Engineer: The binder covers a mostly helical patch, plus an adjoining loop, on a Rieske domain-containing protein from Acaryochloris. It is a minibinder of 86 residues.

The target sequence is: MKYSPDEIRKAAIAIQPYIAELLDAPNAQRLERQLEGLLSQSSLKQGSHTQLSHLLAEHESTQDWIRLYLEEQYPAEDILKALRVYYPLPGIENSVESPRYICPVEKCNQDWYRKNREDEIPVCPVHGLKLIIDS

The starting binder is: SEEERMERLVDILERLIERVARRQGEGHSLRDLRIVRRNVQEMYEELERQGRGESESGRKLRRLIEILDELIEFKRRMLMAAQELQ

What is that surface like?

Analyst: It mixes nonpolar residues such as L68, A82 and V85 with the tyrosines Y74 and Y86 and charged residues such as D64, R67 and D78. The binder's first two helices lie against it. Every structure and binding outcome we discuss is a computational prediction, with no measurement behind it.

Engineer: In a binder loop, H28 touches and hydrogen-bonds to target Y86. Is H28Y likely to strengthen binding?

Analyst: No, it probably weakens it. The tyrosine hydrogen-bonds to target E60, Y86 and Y87 and rests against the latter two, so the contacts don't explain the loss. The start remains the best design so far, and each step builds on it until a substitution improves on it.

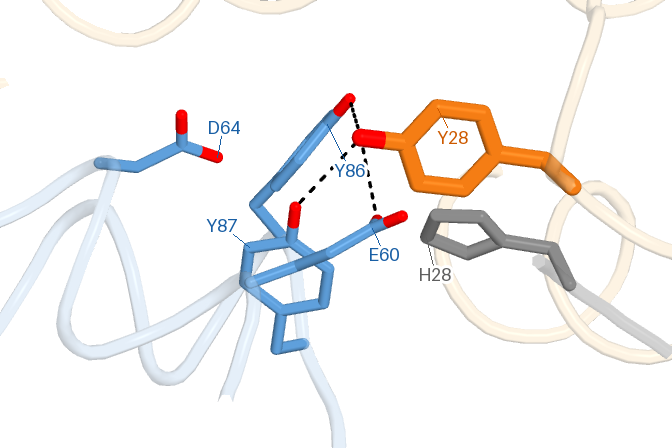
H28Y near target E60, Y86 and Y87, with the old side chain gray, the new one orange and target residues blue. Each close-up shows one of several predicted models, with close polar atoms joined by dashes; only those that persist from model to model count as bonds in the text.

Engineer: E73, in the binder's third helix, has no lasting contact with the target. Which direction does binding move with E73G?

Analyst: Nowhere; predicted binding stays flat. Glycine makes no lasting contact either, so the interface presumably loses nothing.

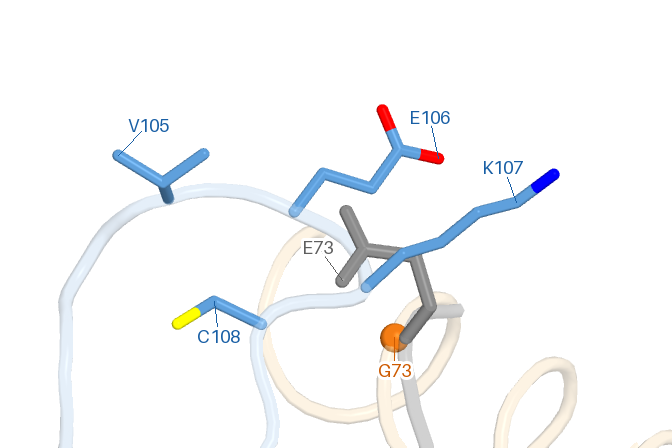
E73G with target V105, E106, K107 and C108.

Engineer: L16, in the binder's first helix, sits against target D64, L68, L83 and Y86. What does L16Y do to affinity?

Analyst: It lowers predicted affinity sharply, and the binder can no longer be placed reliably. A long, rigid ring with a polar tip probably cannot fit the space leucine fills.

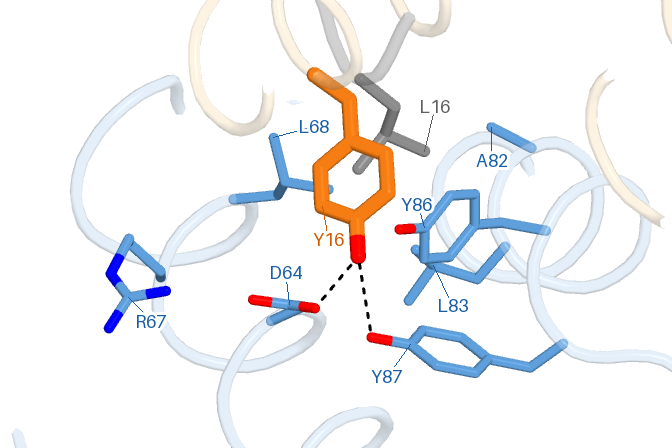
L16Y among target D64, L68, L83 and Y86.

Engineer: N39, in the binder's second helix, touches target V85 and hydrogen-bonds to its backbone. Would N39D hurt how the binder sticks?

Analyst: Yes, it's predicted to hurt badly, leaving no trustworthy bound arrangement. Asparagine can donate a hydrogen bond to a backbone carbonyl. Aspartate cannot, and likely puts a negative charge beside that oxygen.

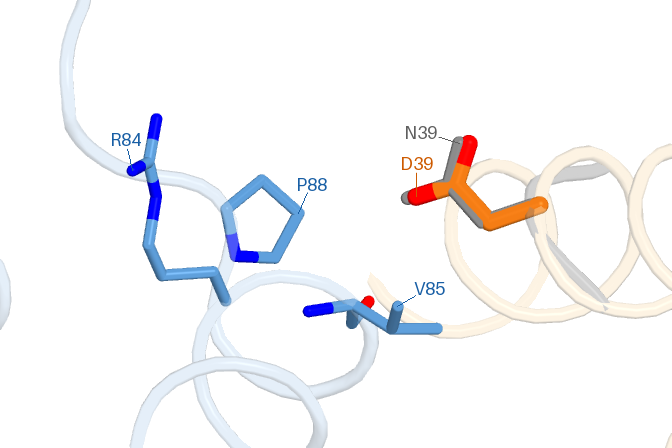
N39D laid onto the earlier design's pose, beside target R84, V85 and P88.

Engineer: I12, in the binder's first helix, nestles among target L68, Y74, D78, I79 and A82. Would I12Y bind any differently from the best design so far?

Analyst: Yes, far more weakly in the prediction, with no dependable placement. This largely nonpolar pocket seems too tight for tyrosine.

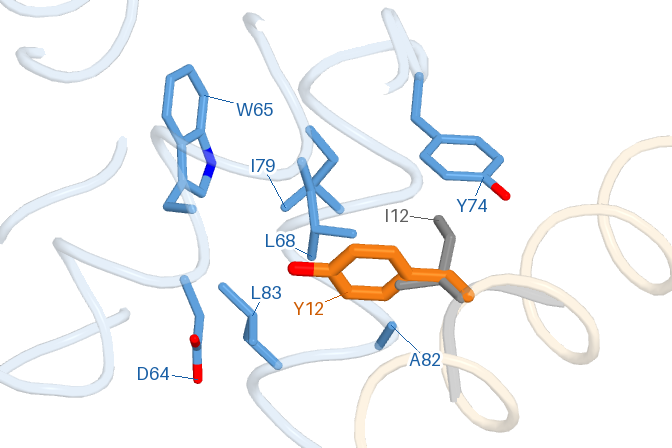
I12Y laid onto the earlier design's pose, among target L68, Y74, I79 and A82.

Engineer: M80, in the binder's third helix, doesn't consistently touch the target. Is M80W predicted to strengthen or weaken binding?

Analyst: Neither; predicted binding stays about the same. Tryptophan also finds no partner, which may be why its bulk is tolerated. Binder M43 loses contact with target V85 at no apparent cost.

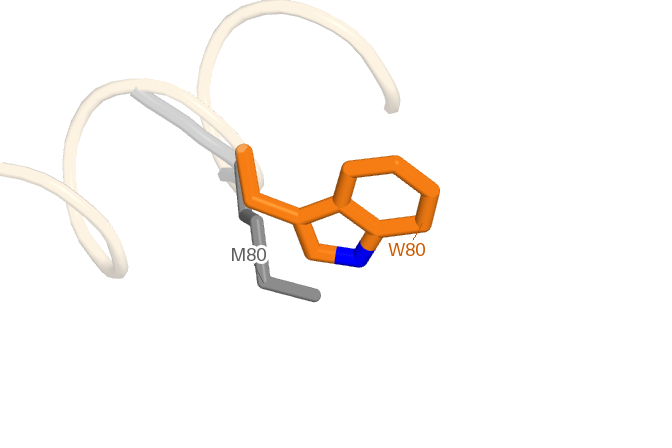
M80W with the old binder laid onto the new pose and no target residue close enough to draw.

Engineer: R34, in the binder's second helix, lies against target R100, another positive charge. Is R34V likely to strengthen binding?

Analyst: No, it's probably neutral. Valine has no persistent target contact, so any relief from repulsion may be offset by lost packing.

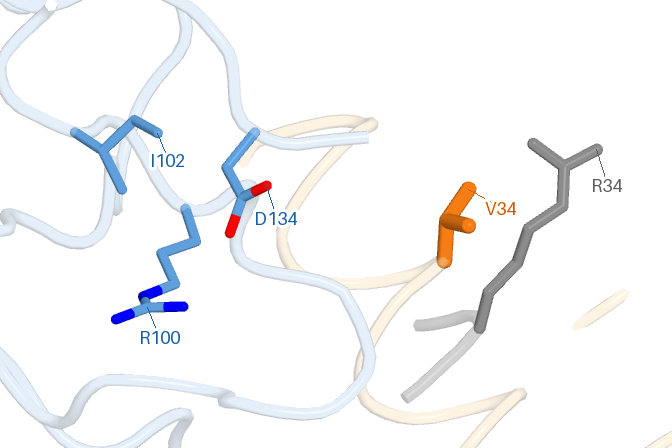
R34V near target R100, I102 and D134.

Engineer: L13, in the binder's first helix, rests on target A82 and V85. Which way does binding move with L13V?

Analyst: Downward, in the prediction. Valine touches the same pair, but the binder shifts, and its R23 gains a salt bridge to target E60. Leucine's length and shape may be what seats the helix properly.

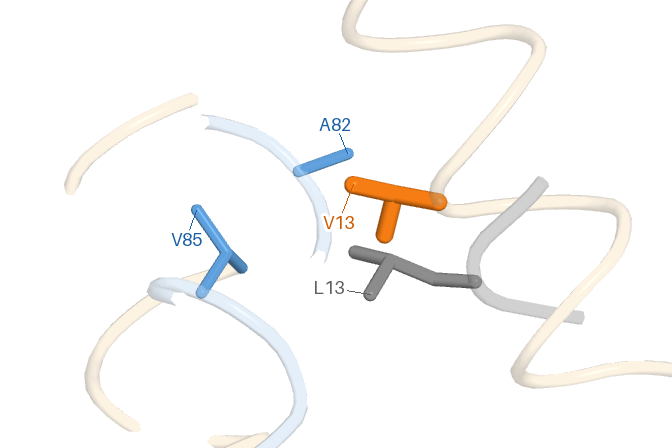
L13V against target A82 and V85.

Engineer: R76, in the binder's third helix, only grazes target N109. What does R76I do to affinity?

Analyst: Nothing meaningful; computed affinity holds steady. The binder shifts and isoleucine brushes target I132. Such marginal contacts probably contribute little.

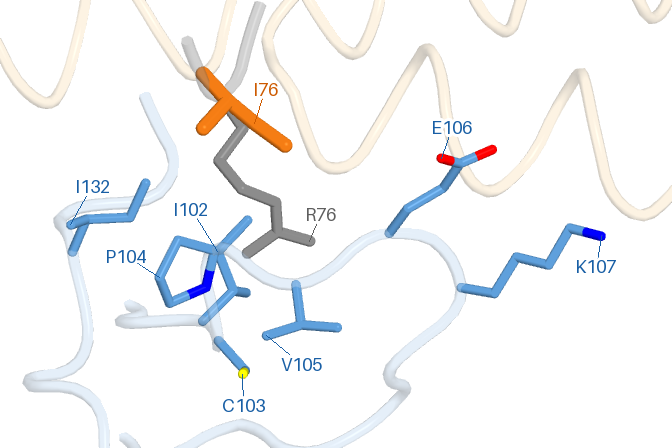
R76I near target I102, V105, K107 and I132.

Engineer: R8, in the binder's first helix, touches target P75 and D78, forming a salt bridge with D78. Would R8Y hurt binding?

Analyst: Yes, it's predicted to hurt. Tyrosine lies against target Y74, P75 and D78, but that packing apparently cannot replace the charge pair.

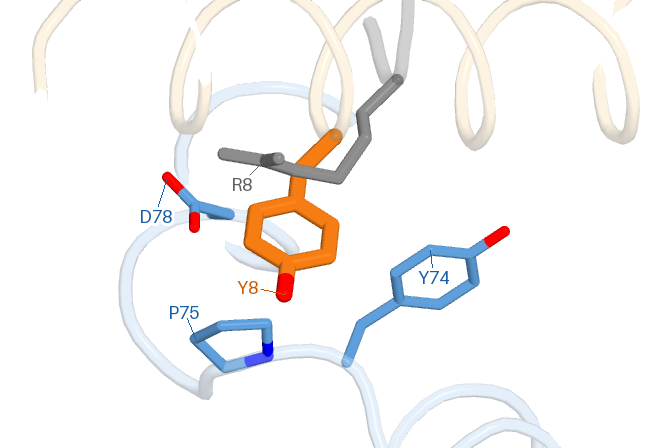
R8Y beside target Y74, P75 and D78.

Engineer: Back to binder L13, on target A82 and V85. Would L13Y leave binding any different?

Analyst: Yes, it's expected to be much weaker, and no convincing complex emerges. The ring probably crowds the target helix. Since the smaller valine also loses ground, this spot appears to suit leucine's size.

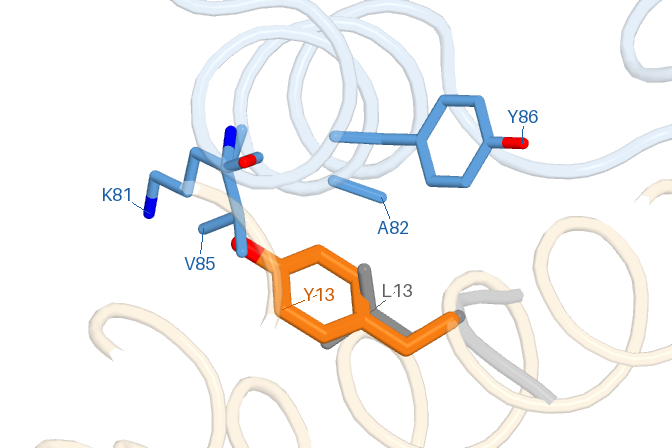
L13Y laid onto the earlier design's pose, near target K81, A82, V85 and Y86.

Engineer: Take binder L16 again, amid target D64, L68, L83 and Y86. Is L16F predicted to strengthen or weaken binding?

Analyst: It's predicted to weaken it greatly, leaving the binder's position uncertain. Phenylalanine lacks tyrosine's hydroxyl yet also fares badly, which suggests the ring itself is the trouble.

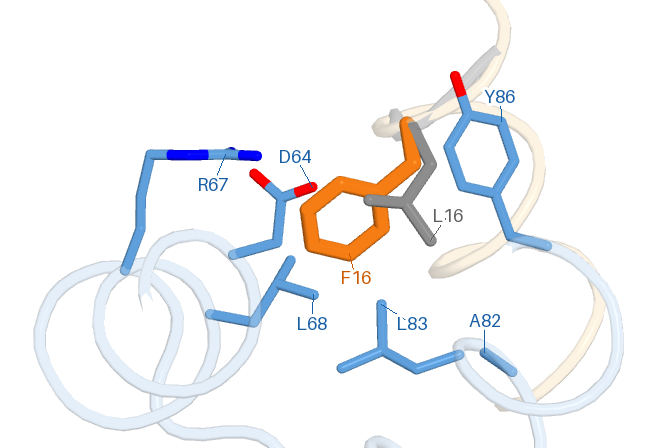
L16F laid onto the earlier design's pose, among target D64, L68, L83 and Y86.

Engineer: Binder R34 still leans on target R100. Is R34P likely to strengthen binding?

Analyst: No, it's probably neutral. The contact disappears and the binder shifts. Proline usually strains a helix, so tolerance of both it and valine suggests binding depends little on this position.

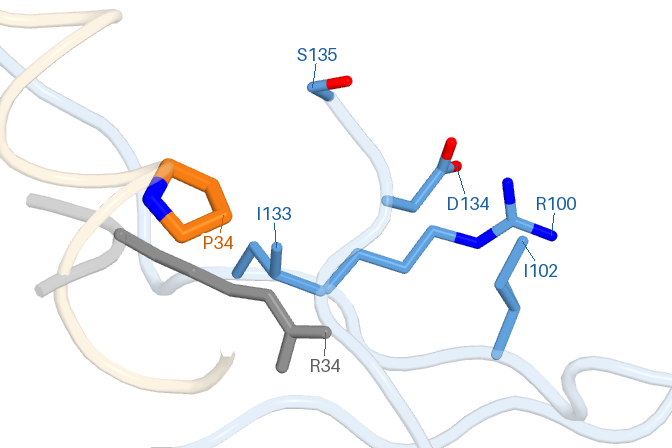
R34P near target R100, I102 and D134.

Engineer: L9, in the binder's first helix, presses on target K81 and A82. Which direction does binding move with L9N?

Analyst: Predicted binding goes down. Asparagine only skims target D78, K81 and A82, while binder R77 comes near the like-charged target K107. Losing nonpolar packing at position 9 is the likely cause.

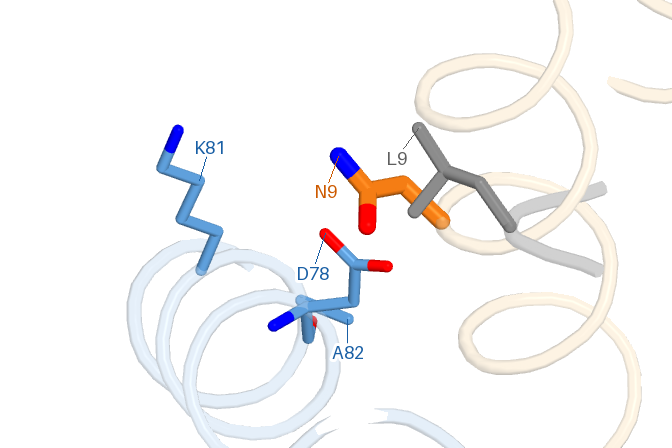
L9N beside target D78, K81 and A82.

Engineer: V36, in the binder's second helix, touches target Y86. What does V36I do to affinity?

Analyst: Nothing meaningful is predicted. Isoleucine meets the same tyrosine, and its extra carbon seems to fit without adding anything useful.

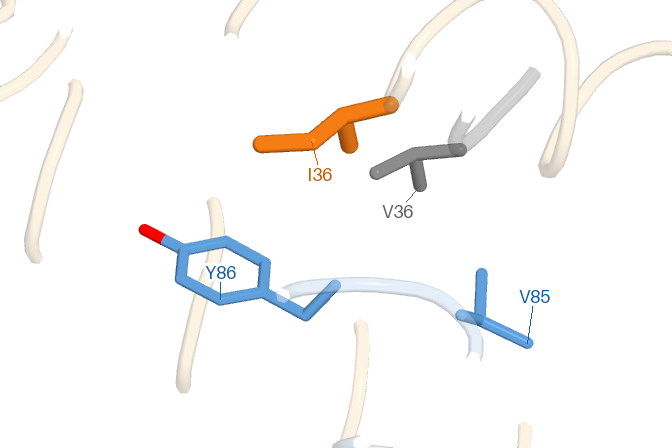
V36I beside target V85 and Y86.

Engineer: Its neighbor in the binder, I35, rests on P88 in the target's loop. Would I35M hurt binding?

Analyst: No, it likely has no real effect. Methionine keeps that contact, so either nonpolar side chain appears able to cover the proline.

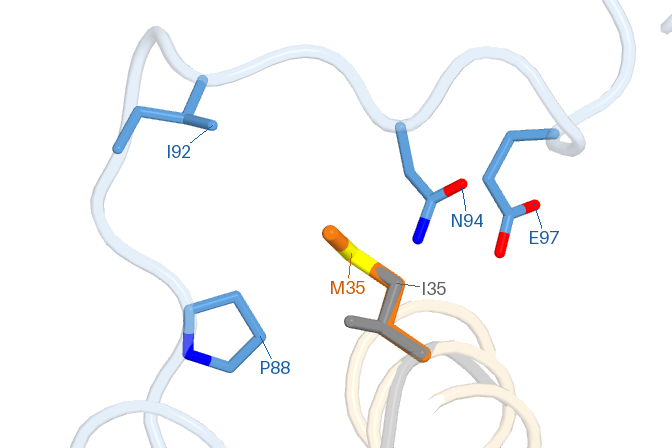
I35M near target P88, I92 and E97, with the old binder laid onto the new pose.

Engineer: Return to binder L9, against target K81 and A82. Would L9I bind any differently from the best design so far?

Analyst: Yes, far more strongly in the prediction, so L9I is carried forward. Isoleucine keeps both contacts and adds target D78, which also gains a salt bridge from binder R5. Packing is lost between binder R15 and target E72, and between binder L16 and target L83. Branching nearer the backbone may fit this stretch of target helix more snugly while keeping the contact nonpolar.

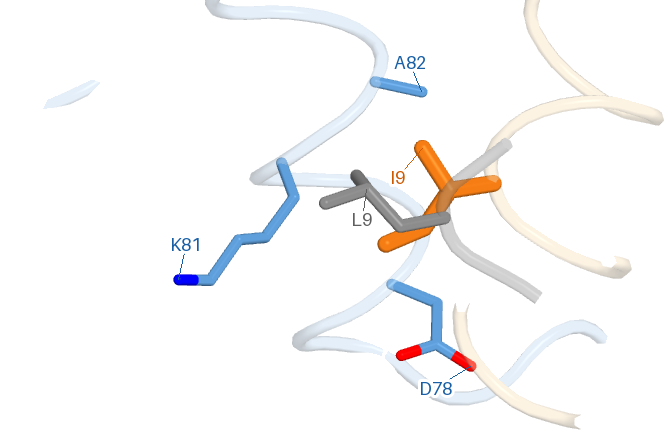
L9I beside target D78, K81 and A82.

Engineer: This step starts from the L9I design. R15, in the binder's first helix, forms a salt bridge with target E72, and touches and hydrogen-bonds to target Y74. Is R15Y predicted to strengthen or weaken binding?

Analyst: It's predicted to strengthen it, and R15Y joins L9I in the best design so far. Tyrosine trades those contacts for a hydrogen bond to target R67. Binder H28 now bonds to the backbone of target Y86 in place of its earlier bond and touches target Y87, while binder V36 reaches target P88. Binder D11 loses a hydrogen bond to target Y74, and binder I12 leaves target D78. An uncharged ring may be a better neighbor for target R67 than another arginine is.

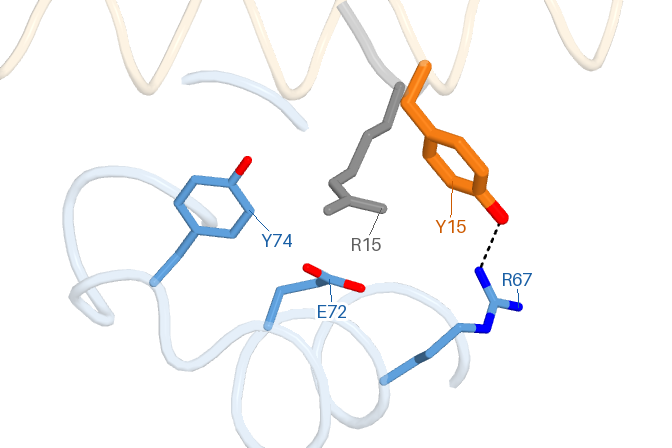
R15Y with target R67, E72 and Y74.

Engineer: With binder Y15 now hydrogen-bonded to target R67, is Y15W likely to strengthen binding?

Analyst: No, it's probably neutral, so tyrosine stays. Tryptophan lies against target D64, R67 and L68 without that bond, and binder H28 loses its backbone bond to target Y86 and its contact with target Y87. Broader packing may compensate, suggesting that either ring can serve here.

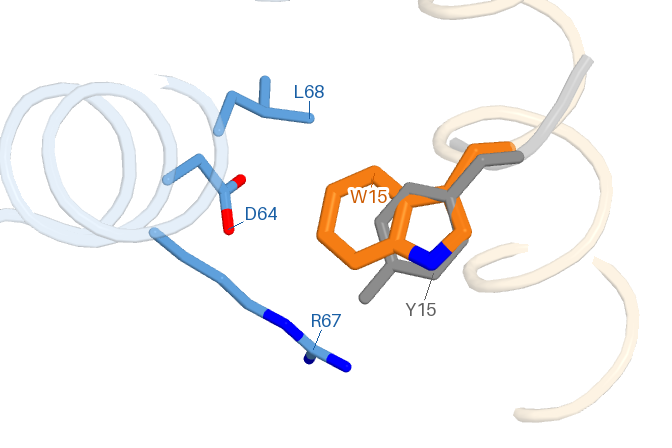
Y15W with target D64, R67 and L68.

Engineer: Which design comes out best overall?

Analyst: The one carrying L9I and R15Y. It is predicted to bind far better than the start, and its interface is modelled with confidence.

Its sequence is: SEEERMERIVDILEYLIERVARRQGEGHSLRDLRIVRRNVQEMYEELERQGRGESESGRKLRRLIEILDELIEFKRRMLMAAQELQ

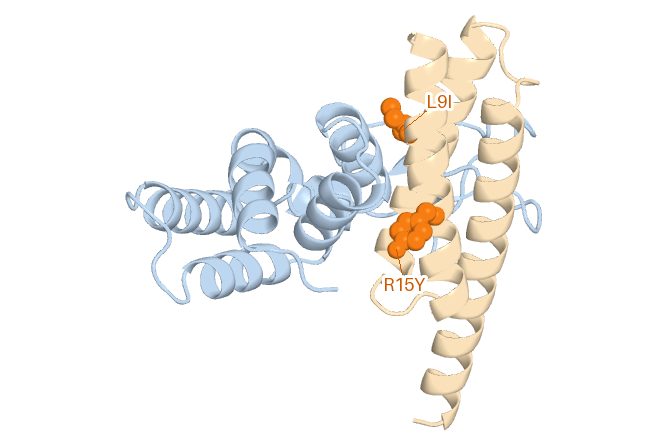
The whole final complex, with the target pale blue, the binder pale orange and the side chains changed by L9I and R15Y as orange spheres.

Engineer: So what does this target want from a binder?

Analyst: The predictions favor a closely fitted aliphatic face on the binder's first helix: I9, I12, L13 and L16, covering the target from L68 and I79 to A82, V85 and Y86. Shape matters, with isoleucine preferred over leucine at binder position 9 and leucine over valine at 13. An aromatic ring suits position 15, beside target R67.

They also favor particular polar partners: a positive side chain at binder position 8 for target D78, asparagine at 39 for the backbone of target V85, and histidine over tyrosine at 28, next to target Y86. Binder positions 35 and 36 accept the similar nonpolar residues tried, while the substitutions at 34, 73, 76 and 80 make little predicted difference.

The changes to avoid, going by the predictions, are aromatic rings at binder positions 12, 13 and 16, a small polar residue at 9, loss of the charge at 8, and a negative charge at 39.